The target is a chemoreceptor zinc-binding domain-containing protein from Persephonella sp., possibly just one domain of it. The site is a helical surface that mixes hydrophobic side chains with acidic groups and lysines.

Target sequence: MKNENEILNEIDIYISYHLICLNKLIKAFNGKTKPELTDCHSCPFGKKFNELKNINHLSAKIKTFINEIDNIHCDFHHVTYTASKEGLSWEKLEKLNKISDLLVLKLLKLKMIIKNSN

Starting nanobody (VHH): QVQLVESGGGLVQAGGSLRLSCAASRRLNDYYTMAWFRQAPGKEREFVAKIFWLTGSTTYGDSVKGRFTISRDKGKNTVYLQMDSLKPEDTAVYYCAAKDLLGVPEGDNPYHYWGQGTQVTVSS

Backbone model:
Amino acid sequence: MKNENEILNEIDIYISYHLICLNKLIKAFNGKTKPELTDCHSCPFGKKFNELKNINHLSAKIKTFINEIDNIHCDFHHVTYTASKEGLSWEKLEKLNKISDLLVLKLLKLKMIIKNSN
Amino acid sequence: QVQLVESGGGLVQAGGSLRLSCAASRRLNDYYTMAWFRQAPGKEREFVAKIFWLTGSTTYGDSVKGRFTISRDKGKNTVYLQMDSLKPEDTAVYYCAAKDLLGVPEGDNPYHYWGQGTQVTVSS
């Protein structure tokens, strides 16, 4: 059973995974290669984060944040998939940046909520 | 502060259609989620559909999936619920709700803004 300190350490890894993924996406667009795409629950972030959804002793507040983050992450995958099929437009890039900002902010807020709850 | 006003409710025969609208009192930022809920007499409030303002990504309750469509018009600050293939079981007061995903949650209350509701009645 994961304790709260283990979850806190994993959040930093999740932020890192996402930022690396975003950077790889930007590089693929600039290099005219298509990014490799998976289902949002099959990627390394999604698999690890989906494990958090199954932790029964977490508060309703923390579970709400986890579910919101999962949905935001899947939206990132959907926009990335659309961009791979239709081309990366300024509109899609703006959406990806805004989703990325929200994802990172929600992950940081999750850290604070877990720390404050002991 | 956001005020939400629903419209478009009414009486319709089974198999018919209605379109609900919910206008927000001010322009919503991209980080809002807008939702529809419903409550039939003597039943708990039930999630119907939600839409993420930024992406247009939608989620539906199991009882309405395939029959209802949520959509948005950012320019009009309005969310819609197109209800097709209506059944008597869809009879309820339909509520519009909103939350700012950047906001600090207070306990487990995910939606901060609620409309007054609009009655939908489906006759057999």

Numbering is sequential along each chain and follows no antibody scheme. All structures and binding outcomes here are computational estimates, with nothing measured. Each candidate is made from the working design, the best so far, and compared with it.

The first candidate is Ser57→Met + Gly107→Arg. In CDR2, Ser57 hydrogen-bonds to target Asp75, while Gly107 in CDR3 grazes target Lys61. Predicted binding is reduced. Met57 rests against target Asp75 and His78, and Arg107 against Ala60. These contacts may not repay the lost hydrogen bond, though either mutation could be responsible.

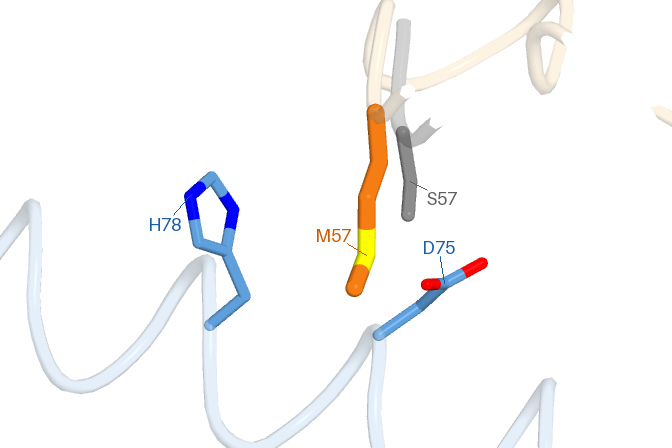
Ser57→Met beside target Asp75 and His78, with the old side chain gray, the new one orange and target residues blue. Only one of the repeated predictions is pictured each time, with dashes for its possible hydrogen bonds; the text counts only contacts that most of the models share.

Leu54→Ala + Leu101→Arg changes two leucines. Leu54 (CDR2) lies against target Lys95, Lys98 and Ile99; Leu101 (CDR3) meets target Leu102 and makes a backbone hydrogen bond to Lys106. The predicted effect is strongly negative, and no reliable pose emerges. Shrinking one leucine and charging the other plausibly sacrifices hydrophobic packing.

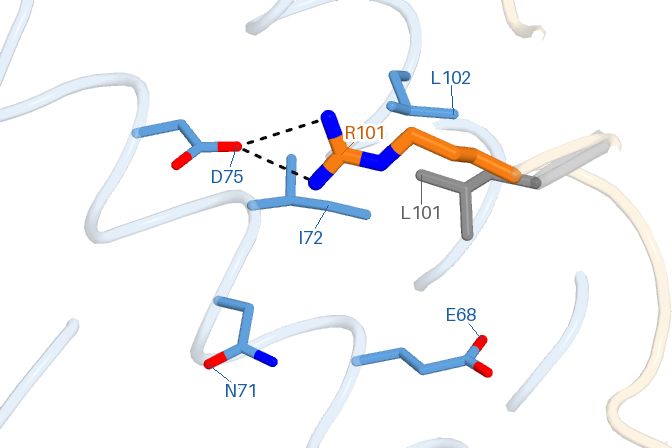
Leu101→Arg with target Glu68, Asn71, Ile72, Asp75 and Leu102.

Next is Leu102→Phe + Gly103→Trp in CDR3. The binder's Leu102 contacts the target's own Leu102 and has a backbone hydrogen bond to target Lys109, which Gly103 just brushes. Predicted binding is greatly reduced. The nanobody cannot be placed with confidence, so crowding by adjacent aromatic rings is only a guess.

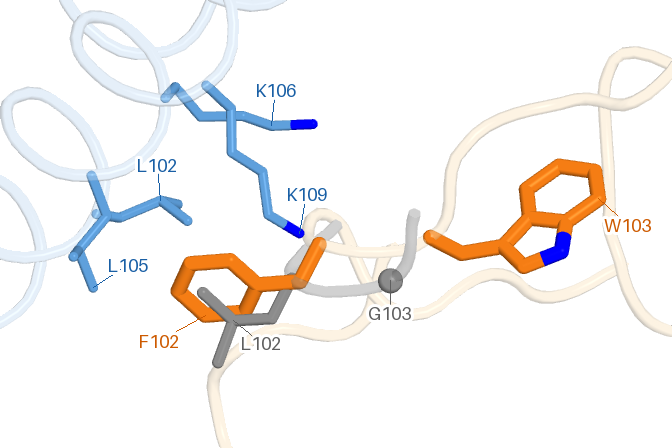
Leu102→Phe + Gly103→Trp with target Leu102, Leu105, Lys106 and Lys109.

In Phe52→Gly + Asp108→Ser, the CDR2 phenylalanine starts against target Leu102, and the CDR3 aspartate scarcely reaches target Ala60. The predicted effect is negative. Gly52 holds no lasting contact and Ser108 only skims target Ala60 and Thr64, making the missing ring the likelier cause.

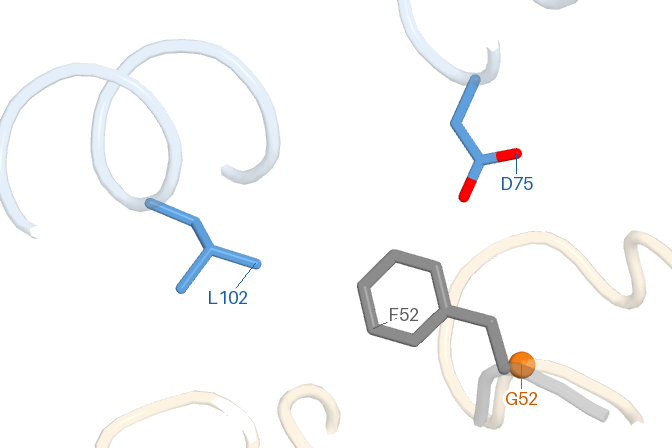
Phe52→Gly with target Asp75 and Leu102.

Lys50→Tyr + Thr55→Lys stays within CDR2. Lys50 lightly touches target Asn71, while Thr55 hydrogen-bonds to target Asp75 and leans on Ile99. Predicted binding is reduced. The nanobody docks differently, with neither new residue steadily engaged. Lysine could in principle pair with aspartate, but may be too long for this spot.

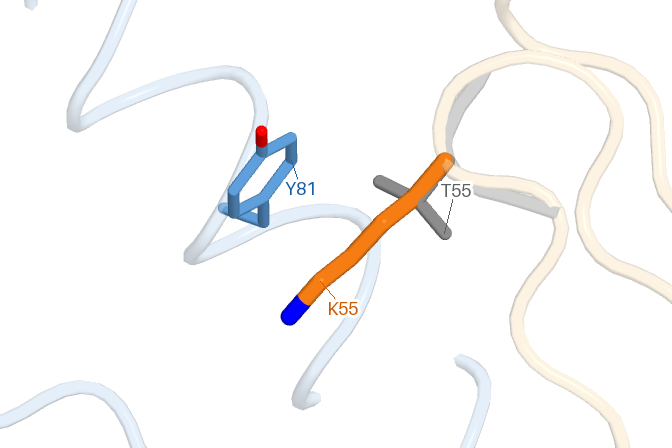
Thr55→Lys with target Tyr81, the old binder overlaid on the new pose.

Phe52→Leu + Leu102→Phe swaps two binder residues that both contact target Leu102. The predicted effect is strongly negative, with no trustworthy pose. Both candidates carrying Phe102 fare badly, which casts suspicion on it, although neither tests it alone.

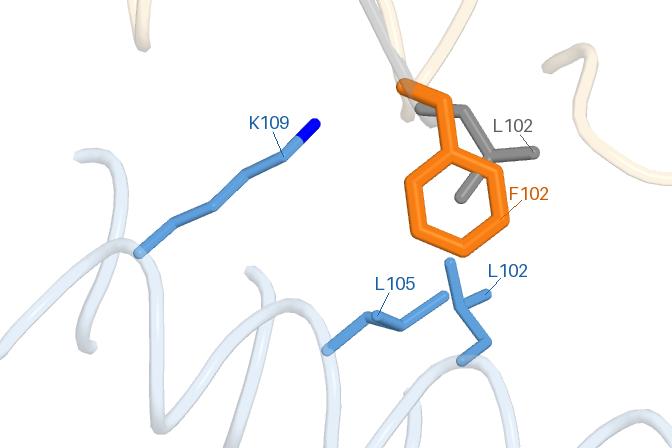
Leu102→Phe overlaid on the earlier pose, with target Leu102, Leu105 and Lys109.

Lys50→Arg + Gly103→His replaces residues in glancing contact with target Asn71 and Lys109, respectively. Predicted binding is reduced. Neither replacement finds a steady partner, and the contacts do little to explain the loss.

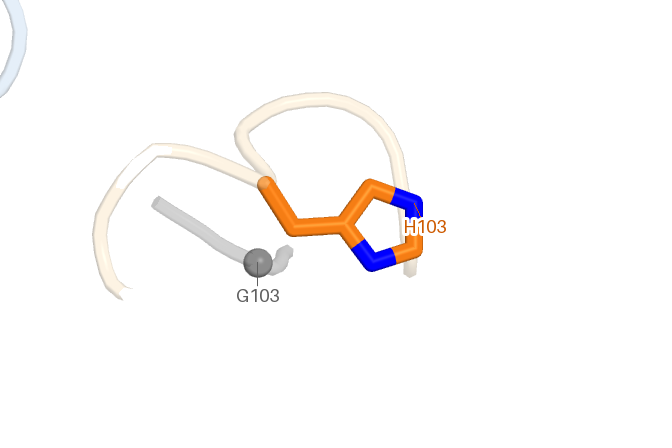
Gly103→His, with no target residue close enough to draw.

Leu101→Tyr + Gly103→Thr alters the leucine that meets target Leu102 and Lys106, and the glycine beside target Lys109. Predicted binding is essentially unchanged, so the starting nanobody remains the working design. Tyr101 keeps the old contacts and adds target Glu68 and Ile72, and Thr103 makes a backbone hydrogen bond to Lys106. However, binder Leu102 loses its packing against target Leu102, perhaps cancelling the gains.

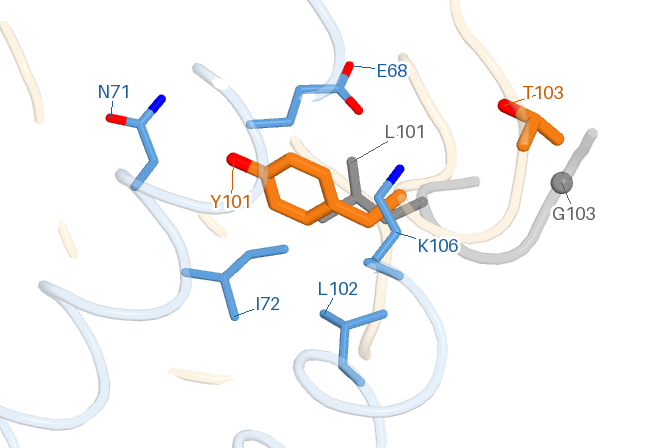
Leu101→Tyr + Gly103→Thr with target Glu68, Asn71, Ile72, Leu102 and Lys106.

Thr55→Ser + Ser57→Tyr changes both residues that hydrogen-bond to target Asp75; Thr55 also touches Ile99. Predicted binding is improved, and this becomes the working design. Ser55 keeps its hydrogen bond but leaves Ile99, while Tyr57 lies across target Cys74, Asp75 and His78. Elsewhere, Phe52 gains target Asn71 and Ile72, and binder Leu102 comes off target Leu102. A broad ring beside a retained hydroxyl probably covers this helix better, though the two contributions cannot be separated.

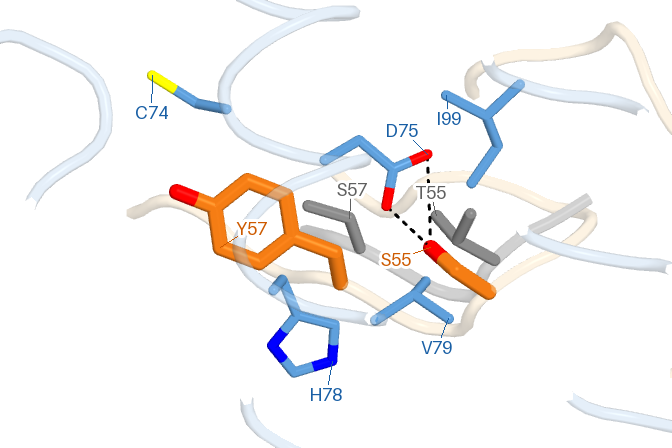
Thr55→Ser + Ser57→Tyr with target Cys74, Asp75, His78, Val79 and Ile99.

Phe52→Arg replaces a ring that now sits against target Asn71, Ile72 and Asp75. The predicted effect is positive, and the mutation is carried forward. Arg52 lies against Asp75 and forms a salt bridge with it, while binder Leu101 picks up target Ile72. Arginine likely suits the position because it keeps some bulk while complementing the carboxylate's charge.

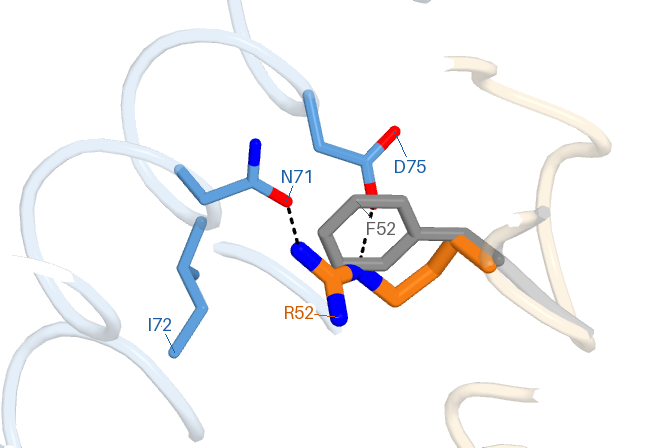
Phe52→Arg with target Asn71, Ile72 and Asp75.

Then comes Tyr31→Gln + Leu102→Tyr. Tyr31 in CDR1 covers target Leu102, and binder Leu102 has its backbone hydrogen bond to target Lys109. Predicted binding is reduced. Tyr102 retains that bond and reaches target Leu102 and Leu105, but Gln31 has no stable contact. Losing the CDR1 ring may outweigh the new packing, or an aromatic at 102 may carry its own cost.

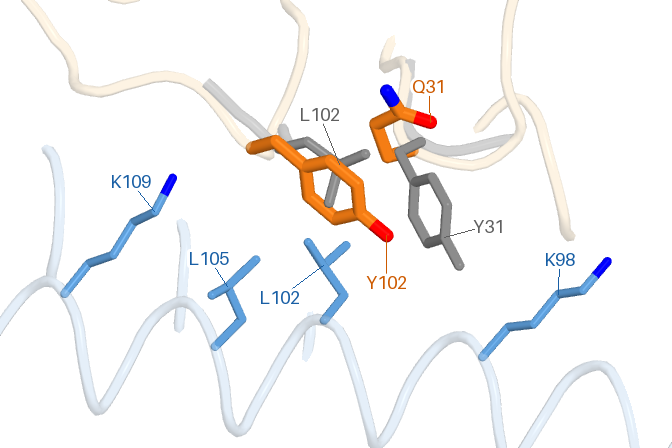
Tyr31→Gln + Leu102→Tyr with target Lys98, Leu102, Leu105 and Lys109.

Ser55→Arg + Pro110→Ile involves the serine bonded to target Asp75 and a CDR3 proline that grazes target Glu68. The predicted effect is strongly negative, leaving no dependable pose. Arginine may not fit at 55, and removing proline could also reshape the loop.

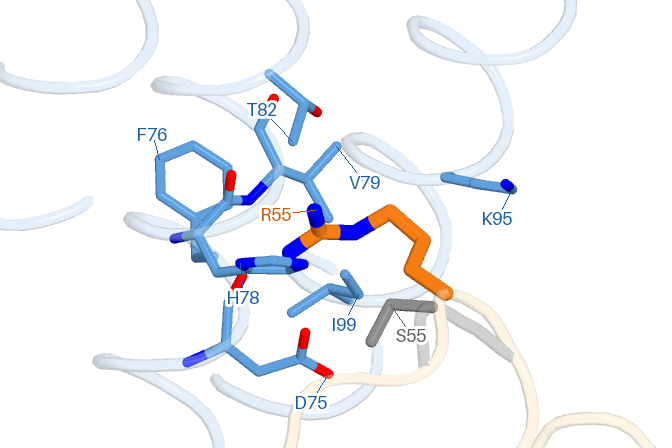
Ser55→Arg overlaid on the earlier pose, with target residues including Asp75, His78, Val79 and Ile99.

In Leu54→Trp + Asn109→Thr, the leucine lies along target Lys95 and Lys98, while the CDR3 asparagine has no regular partner. Predicted binding is sharply reduced, and the pose is uncertain. Tryptophan may be too large here, although an indirect effect through CDR3 is also possible.

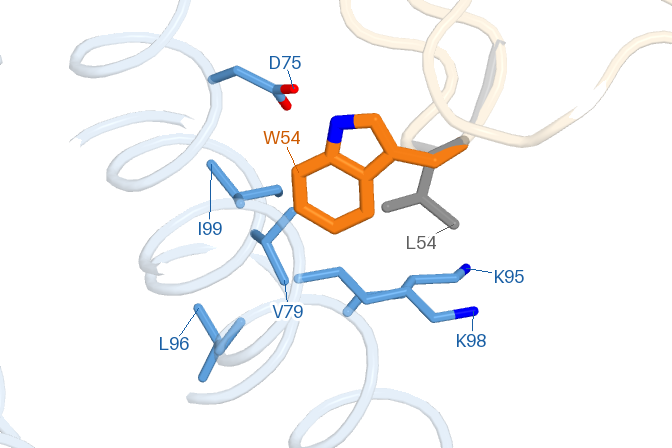
Leu54→Trp overlaid on the earlier pose, with target residues including Lys95, Lys98 and Ile99.

Ser55→Met changes only the serine that hydrogen-bonds to target Asp75. Predicted binding is greatly reduced, with no convincing pose. Methionine is longer and has no hydroxyl. Together with the lysine and arginine candidates, this suggests that position 55 needs a small hydrogen-bond donor.

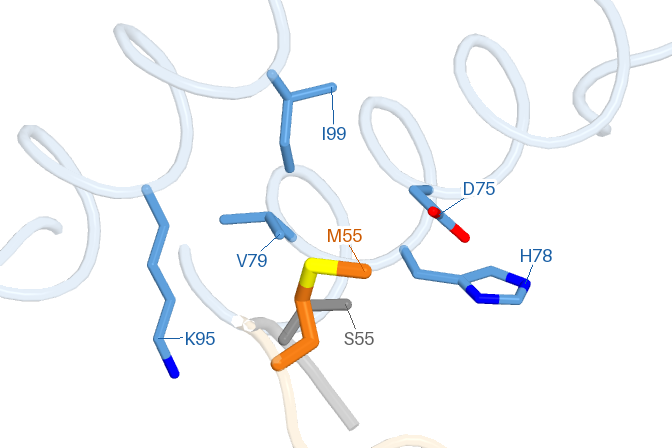
Ser55→Met with target Asp75, His78, Val79, Lys95 and Ile99.

For Thr59→Asn + Asp108→Ser, the existing contacts are a hydrogen bond from Thr59 (CDR2) to target Asn71 and a faint touch between Asp108 and target Thr64. The predicted effect is positive, and both mutations join the working design. Asn59 also bonds to Asn71, and Ser108 only brushes target Ala60 and Thr64, so the contacts leave the gain unexplained. Ser108 also appeared in the losing Gly52 candidate, a reminder that a pair's outcome is no verdict on each member.

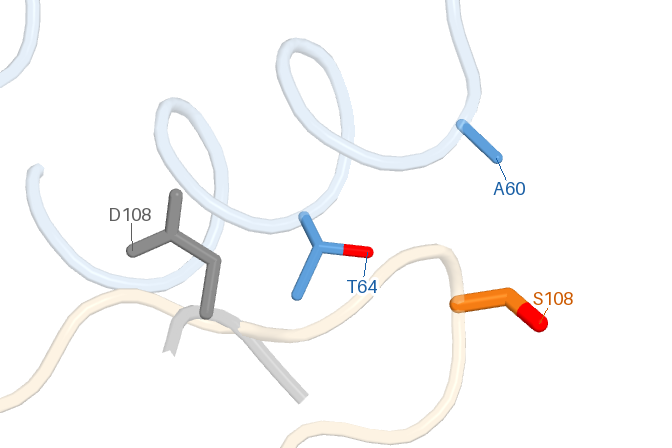
Asp108→Ser with target Ala60 and Thr64, the old binder overlaid on the new pose.

Arg52→Phe + Tyr57→Gly changes the arginine paired with target Asp75 and the tyrosine over Cys74, Asp75 and His78. The predicted effect is strongly negative. Phe52 returns to target Asn71, Ile72 and Asp75, but Gly57 hardly reaches the surface. Binder Asn59 also loses its bond to Asn71, and Leu101 its contact with Ile72, suggesting that the salt bridge and ring together help seat their neighbours.

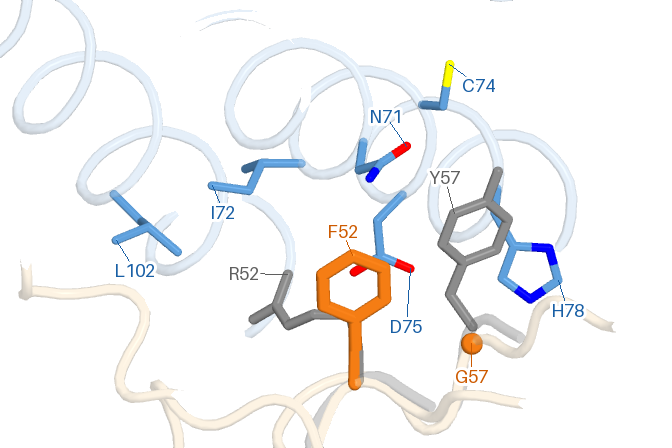
Arg52→Phe + Tyr57→Gly with target residues including Asn71, Ile72, Cys74, Asp75 and His78.

The best design overall carries Phe52→Arg + Thr55→Ser + Ser57→Tyr + Thr59→Asn + Asp108→Ser. Its predicted binding is greatly improved over the start, and its interface is modelled with confidence.

Its sequence is: QVQLVESGGGLVQAGGSLRLSCAASRRLNDYYTMAWFRQAPGKEREFVAKIRWLSGYTNYGDSVKGRFTISRDKGKNTVYLQMDSLKPEDTAVYYCAAKDLLGVPEGSNPYHYWGQGTQVTVSS

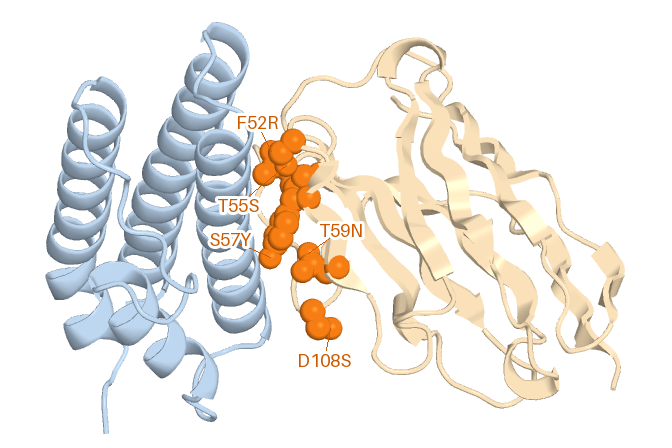
The whole final complex, with the target pale blue, the binder pale orange and side chains that differ from the start as orange spheres.

For this target, the predictions favor a CDR2 organized around target Asp75: arginine at 52 for a salt bridge, a small hydroxyl at 55, and an aromatic ring at 57 extending over target Cys74 and His78. A polar residue at 59 bonds to target Asn71. Nearby, binder Leu54 lies along target Lys95 and Lys98, binder Asp30 pairs with Lys98, and binder Tyr31 covers target Leu102.

In CDR3, the favored design pairs Lys99 with target Glu68 and sets nonpolar Leu101, Val104, Pro105 and Pro110 against a target surface that includes Thr64, Phe65, Ile72, Leu102 and Ile113. Backbone hydrogen bonds tie this loop to target Thr64, Lys106 and Lys109.

The clearest thing to avoid is a long side chain at 55. On the weaker evidence of paired mutations, the predictions also disfavor glycine at 52 or 57, much smaller or larger residues at 54, arginine at 101, aromatics at 102 or 103, and replacing binder Tyr31 or Lys50.